Point mutations in a nanobody designed against a DUF4176 protein

The target was a DUF4176 domain-containing protein from Bombilactobacillus thymidiniphilus.

Target sequence: MNDTILPIGSIVTLQQSTAVPVMIINRTPLYYEKDKCLGYVDYSSVLYPEGLDGDGQELYYFNQEDIADILFLGYRDAEELEFENNYDDIKATFKYPKLTIPVADSDTNPEN

Starting nanobody, numbered sequentially along the chain: EVQLVESGGGLVQAGGSLRLSCVASGITIRYDDMAWYRQPPGNERDWVATIEGGNTYYADSVKGRFTVSRDNAKNTLYLQMNSLEPEDTATYYCWDFYFDIWGQGTLVTVSS

This is the structural model for those sequences.
């Protein structure tokens, strides 16, 4: 009831960020530094309603525990429901660590 | 039981194109984070491209020349390689992050 991974297209607010909502565009994004995978987080997102910028460099990464409010729940078909129901079991097989925010989240911090 | 099988490698002249395929069995790859890596002769495996849902990311050395894509109906990951250079010579592997499974590899040789 509680920690189910959210579908793509869900719109949420984050506890540690400003009140600008984000729209989830992916689950389990991998984080690379110099072509080496360091781990994953639960979500990547874009600002709502601005969407993805041209370079894709303004993605906002966060985990389930960083969500304050769910404003909109994305569409689920039967395969999406199956993925969500199995996510915890799949997550248990990952060999890379789940990263915590804000260590991997430079894109939620605007310029200097 | 879970297998990734790459194909489509071969000999091609510089400037040419190849499309690699990675067919998955034992799982549905629609939601998995997946990547292409390559191992040049006598060297370590290098990251080439990642697909996470519909989002794609590329190593700098291949940006603009390579495109990763996925056909969910065929349970197949693709790597379209254009404007090939001799430095692209390597065995190419597909990788599924969720299960940490690698294919057997497919050799690409780019001749000058």
């Amino acid at each position: 009831m509680n920690d189910t991974i959210l579908p793509i297209g869900s719109i949420v607010t984050l506890q540690q960020s400003t009140a600008v909502p984000v729209m989830i565009i992916n689950r389990t994004p991998l984080y690379y530094e110099k072509d080496k995978c360091l781990g994953y987080v639960d979500y990547s997102s874009v600002l709502y309603p601005e969407g993805l910028d041209g370079d894709g460099q303004e993605l906002y990464y966060f985990n389930q525990e960083d969500i304050a409010d769910i404003l909109f729940l994305g569409y689920r078909d039967a395969e999406e429901l199956e993925f969500e129901n199995n996510y915890d079991d799949i997550k248990a097989t990952f060999k890379y660590p789940k990263l915590t925010i804000p260590v991997a989240d430079s894109d939620t911090n605007p310029e200097n | 039981e879970v297998q990734l099988v790459e194909s489509g490698g071969g000999l091609v002249q510089a400037g040419g194109s190849l499309r690699l395929s990675c067919v998955a069995s034992g799982i549905t790859i629609r939601y998995d984070d997946m990547a292409w890596y390559r191992q040049p002769p006598g060297n370590e495996r290098d990251w080439v491209a990642t697909i996470e849902g519909g989002n794609t990311y590329y190593a700098d050395s291949v940006k603009g020349r390579f495109t990763v894509s996925r056909d969910n109906a065929k349970n197949t990951l693709y790597l379209q390689m254009n404007s090939l250079e001799p430095e692209d010579t390597a065995t190419y592997y597909c990788w599924d992050f969720y299960f940490d499974i690698w294919g057997q590899g497919t050799l690409v040789t780019v001749s000058s």

All structures and effects on binding were estimated by a structure prediction model and, though presumably reasonable, were never measured.

Step 1. Leucine in place of Tyr98, in the nanobody's CDR3, was predicted to weaken binding greatly. The tyrosine had lain against target Thr28, Phe83, Ile90 and Phe94, hydrogen-bonding to Thr28 and, through its backbone, to Thr93. The variant could not be placed reliably, perhaps because leucine lacks both ring and hydroxyl. The starting design remained the baseline.

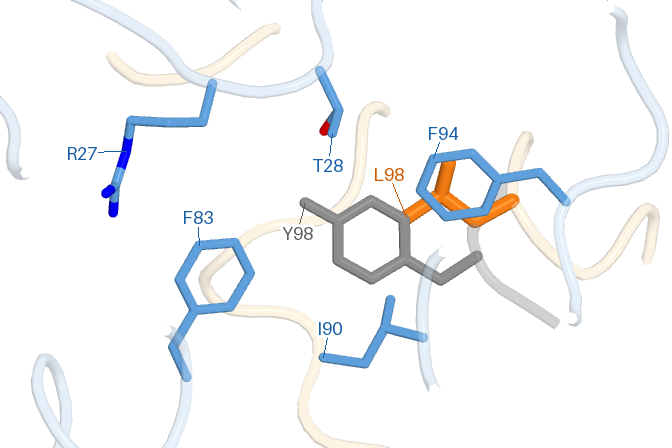
Leucine (orange) in place of Tyr98 (gray), with target Thr28, Phe83, Ile90 and Phe94 (blue). Only one of the repeated predictions is pictured each time, with dashes for its possible hydrogen bonds; the discussion ignores those that don't recur across predictions.

Step 2. With leucine in place of Glu52, in CDR2, predicted affinity fell sharply. The glutamate had touched target Pro29 and Leu30 and formed hydrogen bonds with Asn26 and the Leu30 backbone. No dependable complex emerged, possibly because a branched nonpolar side chain fitted poorly against that backbone, and the mutation was dropped.

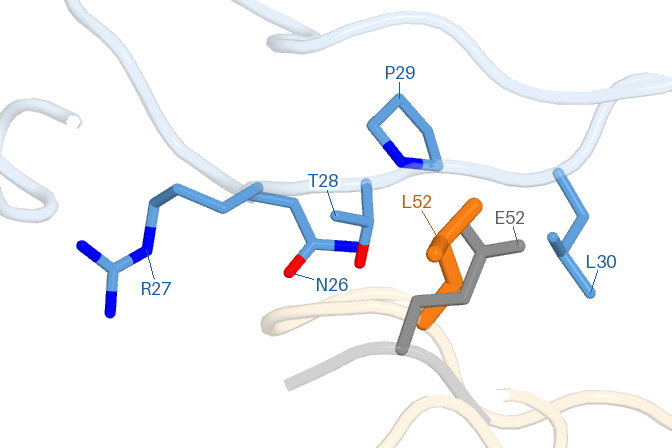
Leucine in place of Glu52, overlaid on the earlier pose beside target Asn26, Pro29 and Leu30.

Step 3. Tyrosine in place of Phe99, in CDR3, raised predicted affinity. The phenylalanine had made no consistent contact, whereas the tyrosine rested against Ile90 in a target helix. This added packing may have outweighed the loss of a salt bridge between nanobody Arg30 and target Asp77. Tyr99 entered the baseline.

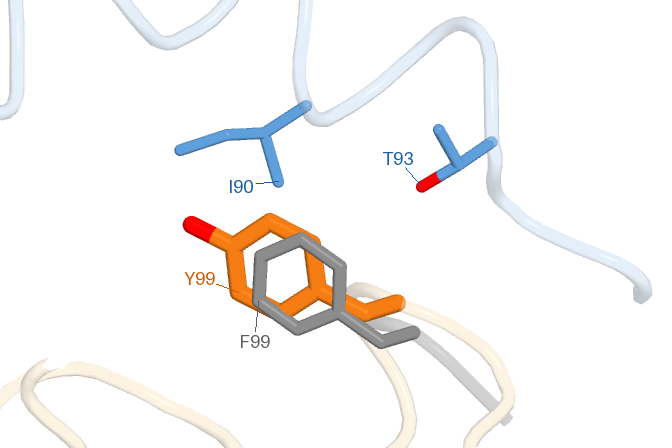
Tyrosine in place of Phe99, with target Ile90 and Thr93.

Step 4. Lysine in place of Arg30 and phenylalanine in place of Tyr31, both in CDR1, were predicted to strengthen binding. Lysine preserved the salt bridge to target Glu79. Phenylalanine stayed against target Glu79 and Phe83 but gave up a hydrogen bond to the Glu80 backbone. These contacts did not explain the gain. Both mutations were carried forward.

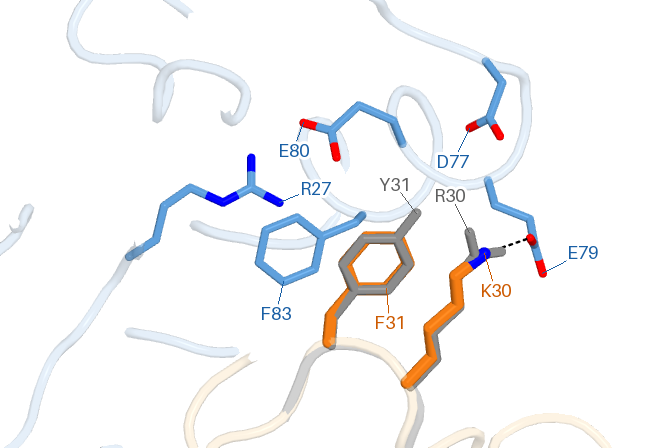
Lysine and phenylalanine in place of Arg30 and Tyr31, with target Glu79, Glu80 and Phe83.

Step 5. Alanine in place of both Thr50 and Glu52, in CDR2, lowered predicted affinity steeply. Thr50 had touched and hydrogen-bonded to target Tyr32, while Glu52 had engaged target Asn26, Pro29 and Leu30. Shortening both probably removed too much packing and polar contact, though their shares could not be separated. The binding mode became uncertain, and neither was kept.

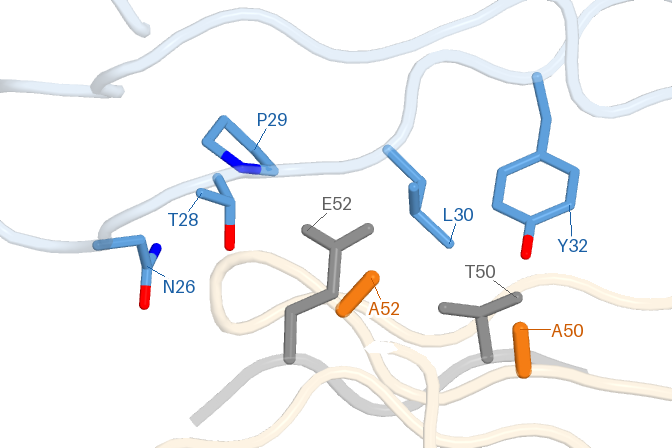
Alanines in place of Thr50 and Glu52, with target Asn26, Pro29, Leu30 and Tyr32.

Step 6. Tyrosine in place of Phe31, a reversion in CDR1, was predicted to weaken binding. The ring still met target Glu79 and Phe83, and it added contact with Glu80 and a hydrogen bond to that residue's backbone. Burying the hydroxyl may have cost more than the bond returned. With Lys30 held constant, this comparison favored Phe31, which stayed.

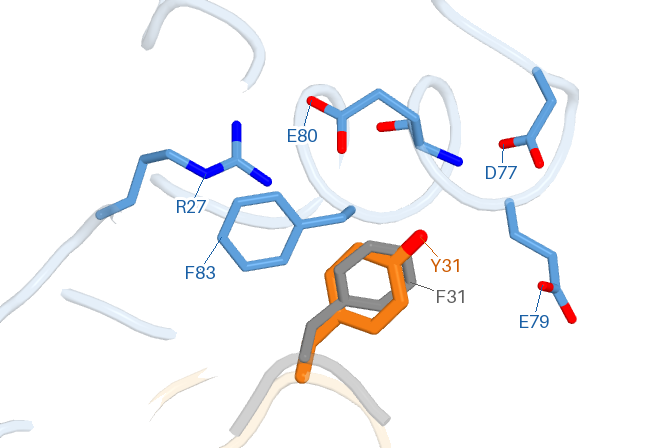
Tyrosine in place of Phe31, with target Glu79, Glu80 and Phe83.

Step 7. With histidine in place of Tyr57 in CDR2 and asparagine in place of Asp100 in CDR3, predicted affinity fell greatly. Tyr57 had only grazed target Leu59, and Asp100 had lain against target Lys95. Removing a negative charge beside the lysine was a plausible cause, but neither mutation was tried alone and the modelled complex was unreliable. Both were discarded.

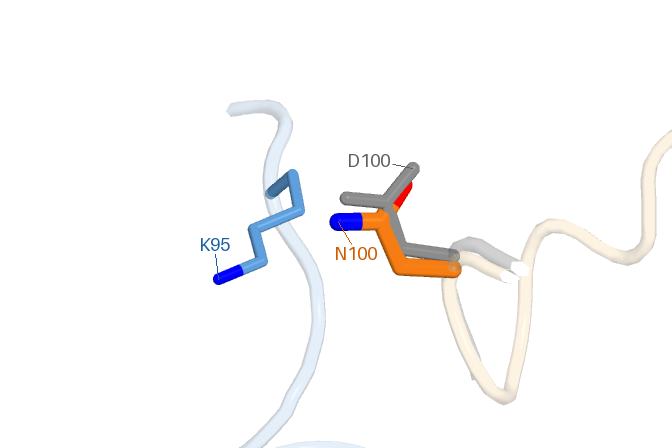
Asparagine in place of Asp100, overlaid on the earlier pose beside target Lys95.

Step 8. Proline in place of Glu52, in CDR2, produced a large rise in predicted affinity. It rested on target Asn26, giving up the glutamate's hydrogen bonds and its contacts with target Pro29 and Leu30. Elsewhere, the nanobody's Gly54 backbone gained a hydrogen bond to target Tyr61, its Asn55 met target Tyr31, and its Phe31 reached target Glu80. Proline restricts the backbone and may have held the loop in a better-fitting shape. This variant became the baseline.

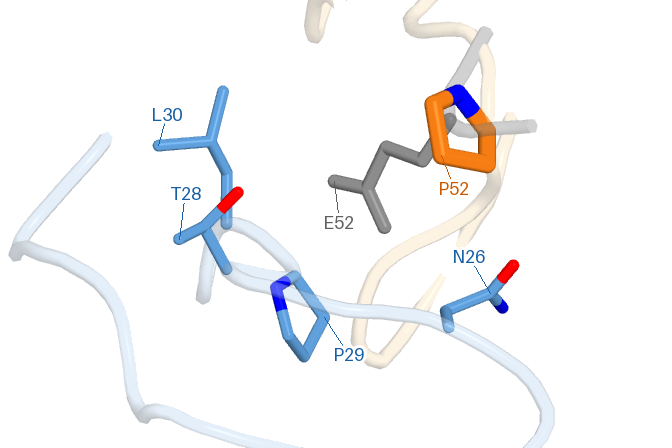
Proline in place of Glu52, with target Asn26, Pro29 and Leu30.

Step 9. Arginine in place of Phe31, in CDR1, was predicted to weaken binding severely and was rejected. The ring had sat against target Glu79, Glu80 and Phe83. Although the glutamates offered opposite charge, no credible arrangement was found, suggesting that this site rewarded nonpolar packing over charge pairing.

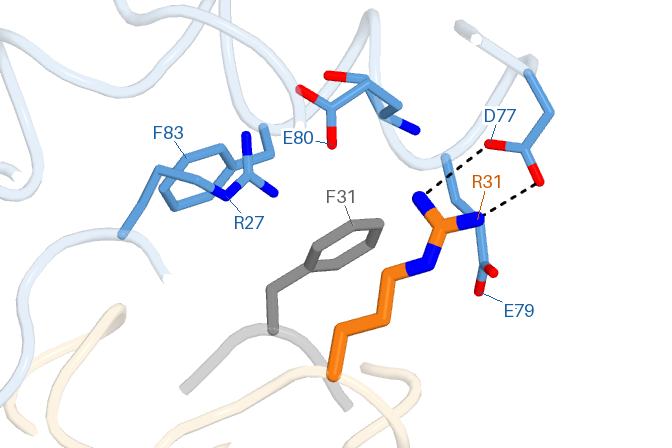
Arginine in place of Phe31, with target Glu79, Glu80 and Phe83.

Step 10. Arginine in place of Tyr98 and isoleucine in place of Tyr99 sent predicted affinity far below the baseline. Both CDR3 rings had touched target Ile90, with Tyr98 also meeting target Thr28, Phe83 and Phe94. A charge in this largely hydrophobic patch was probably costly, and isoleucine may have contributed. The variant's placement was doubtful, and both tyrosines stayed.

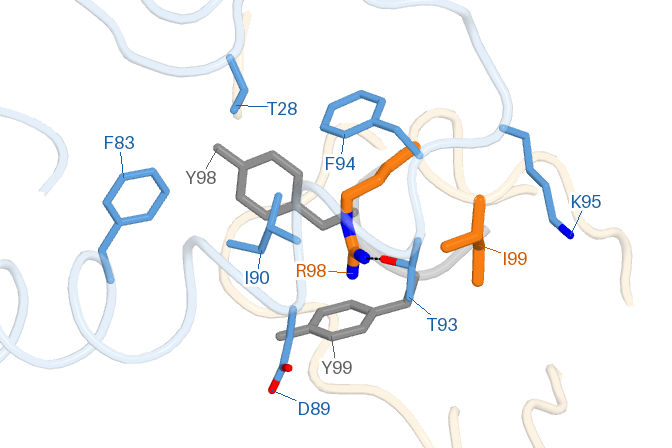
Arginine and isoleucine in place of Tyr98 and Tyr99, with target Thr28, Phe83, Ile90 and Phe94.

Step 11. With tyrosine in place of Pro52, predicted affinity fell sharply. The compact proline had fitted against target Asn26, whereas the variant gave no trustworthy complex. A bulky ring may have crowded the site while also releasing the constraint on CDR2. Proline was retained.

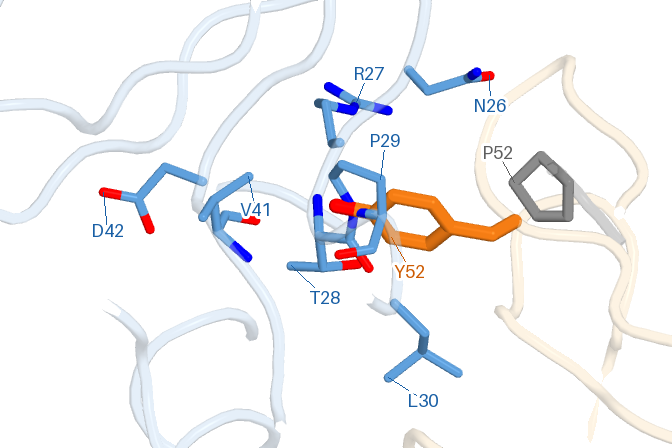
Tyrosine in place of Pro52, overlaid on the earlier pose beside target Asn26, Pro29 and Leu30.

Step 12. Serine in place of Gly53, in CDR2, left predicted affinity essentially unchanged. Both residues merely brushed target Asn26 and Pro29, and serine also skimmed target Leu59. A like-charge approach between nanobody Asp60 and target Asp35 disappeared without evident benefit. There seemed to be room for a small side chain, but the baseline kept glycine.

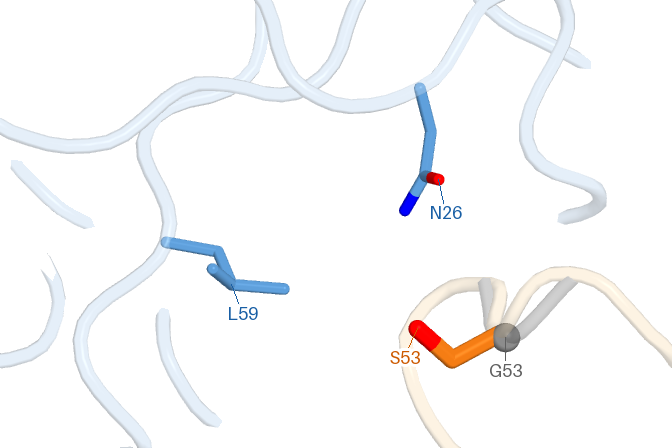
Serine in place of Gly53, with target Asn26 and Leu59.

Step 13. Valine in place of Ala59 in CDR2, with alanine in place of Tyr98 in CDR3, was predicted to weaken binding greatly. Ala59 had scarcely reached target Asp35, while Tyr98 had nestled among target Thr28, Phe83, Ile90 and Phe94. Step 1 made loss of the tyrosine the likelier cause, without excluding valine. The variant lacked a convincing binding mode and was dropped.

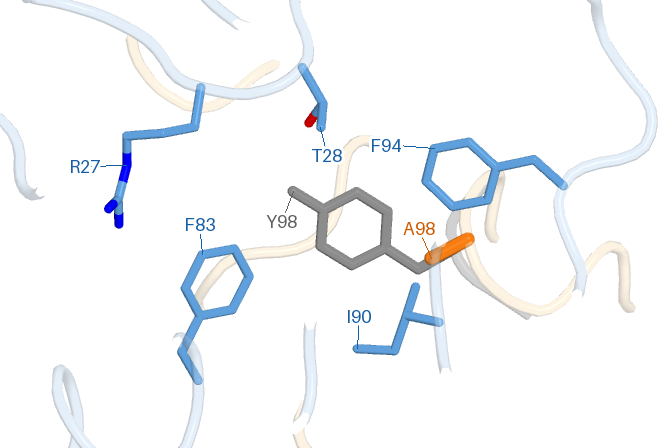
Alanine in place of Tyr98, with target Thr28, Phe83, Ile90 and Phe94.

Step 14. Isoleucine in place of Phe97 and phenylalanine in place of Tyr98, both in CDR3, caused a large fall in predicted affinity. Phe97 had contacted target Leu30, Tyr40, Phe94 and Tyr96, and Tyr98 had hydrogen-bonded to target Thr28. Losing the ring at 97, the hydroxyl at 98, or both could have been responsible. The complex was too uncertain to interpret, and the baseline stood.

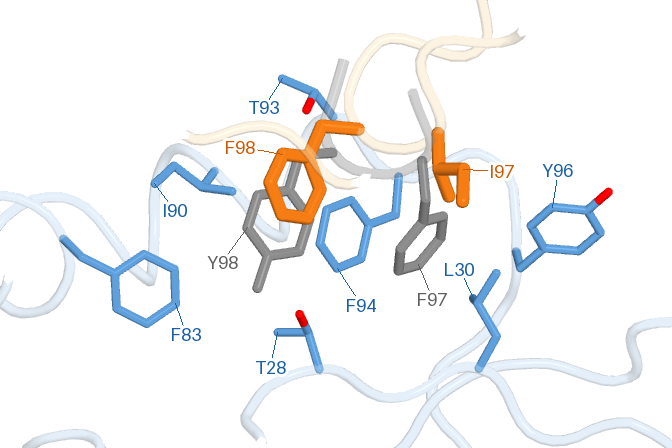
Isoleucine and phenylalanine in place of Phe97 and Tyr98, with target Thr28, Leu30, Phe94 and Tyr96.

Step 15. With serine in place of Asp33 in CDR1 and phenylalanine in place of Tyr99 in CDR3, predicted affinity rose. Serine kept the hydrogen bond to target Thr28 and the contact with Leu30, and traded packing against Thr28 for a bond to its backbone. Phe99 still touched target Ile90. Nanobody Pro52 reached target Pro29, and both Pro52 and Gly54 formed backbone-to-backbone hydrogen bonds with target Leu30. Target Tyr32, however, lost a hydrogen bond with nanobody Trp47 and packing with Asn55. The smaller, neutral serine may have let CDR2 settle closer, but it was never tried alone. Both mutations were adopted.

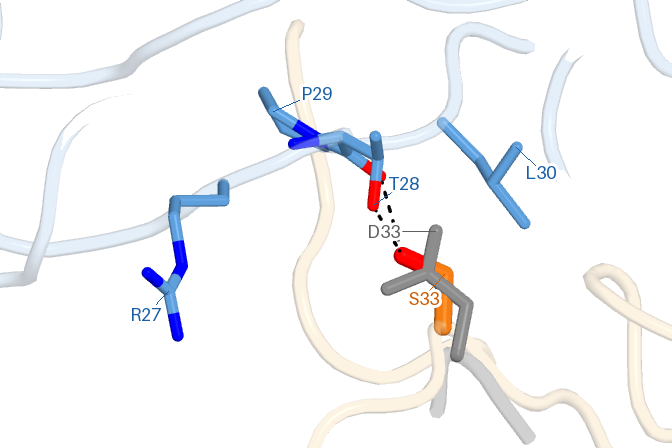
Serine in place of Asp33, with target Thr28, Pro29 and Leu30.

Step 16. Lysine in place of Phe31, in CDR1, was predicted to weaken binding drastically and was not kept. It removed the ring that had met target Glu79, Glu80 and Phe83, and left the nanobody's position unresolved. As with arginine, a flexible cation apparently could not replace aromatic packing.

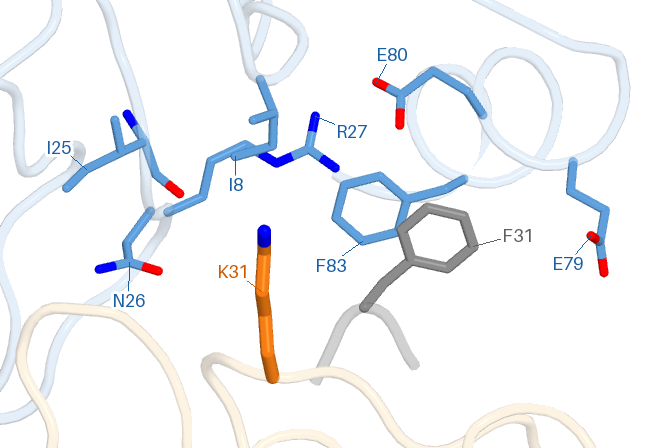
Lysine in place of Phe31, overlaid on the earlier pose beside target Glu79, Glu80 and Phe83.

The best design came from step 15, with predicted affinity far above that of the start. It carried Lys30, Phe31, Ser33 and Pro52, and position 99 had returned to phenylalanine.

Final sequence: EVQLVESGGGLVQAGGSLRLSCVASGITIKFDSMAWYRQPPGNERDWVATIPGGNTYYADSVKGRFTVSRDNAKNTLYLQMNSLEPEDTATYYCWDFYFDIWGQGTLVTVSS

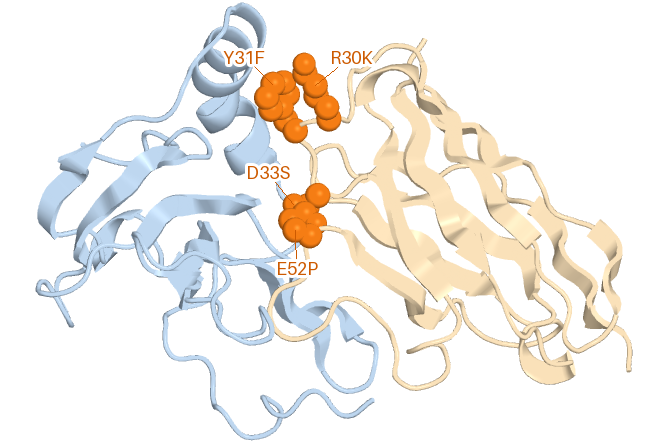
The final complex, with the target pale blue, the nanobody pale orange and side chains differing from the start as orange spheres.

Overall, the predictions favored an aromatic CDR3, with Tyr98 covering target Phe83, Ile90 and Phe94 while bonding to Thr28, and Phe97 against target Leu30, Tyr40 and Tyr96. Either phenylalanine or tyrosine at 99 could reach target Ile90. In CDR1 they favored a nonpolar ring at 31, accompanied by a cation at 30 for target Glu79 and a small hydrogen-bonding residue at 33. In CDR2 they favored proline at 52, with the loop backbone paired to target Leu30. Nanobody Thr50, Tyr57, Phe97 and Asp100 seemed worth preserving, although each was changed only in combination. The changes to avoid were replacing Tyr98, putting leucine or tyrosine at 52, and adding a hydroxyl or especially a positive charge at 31, despite the target's nearby glutamates.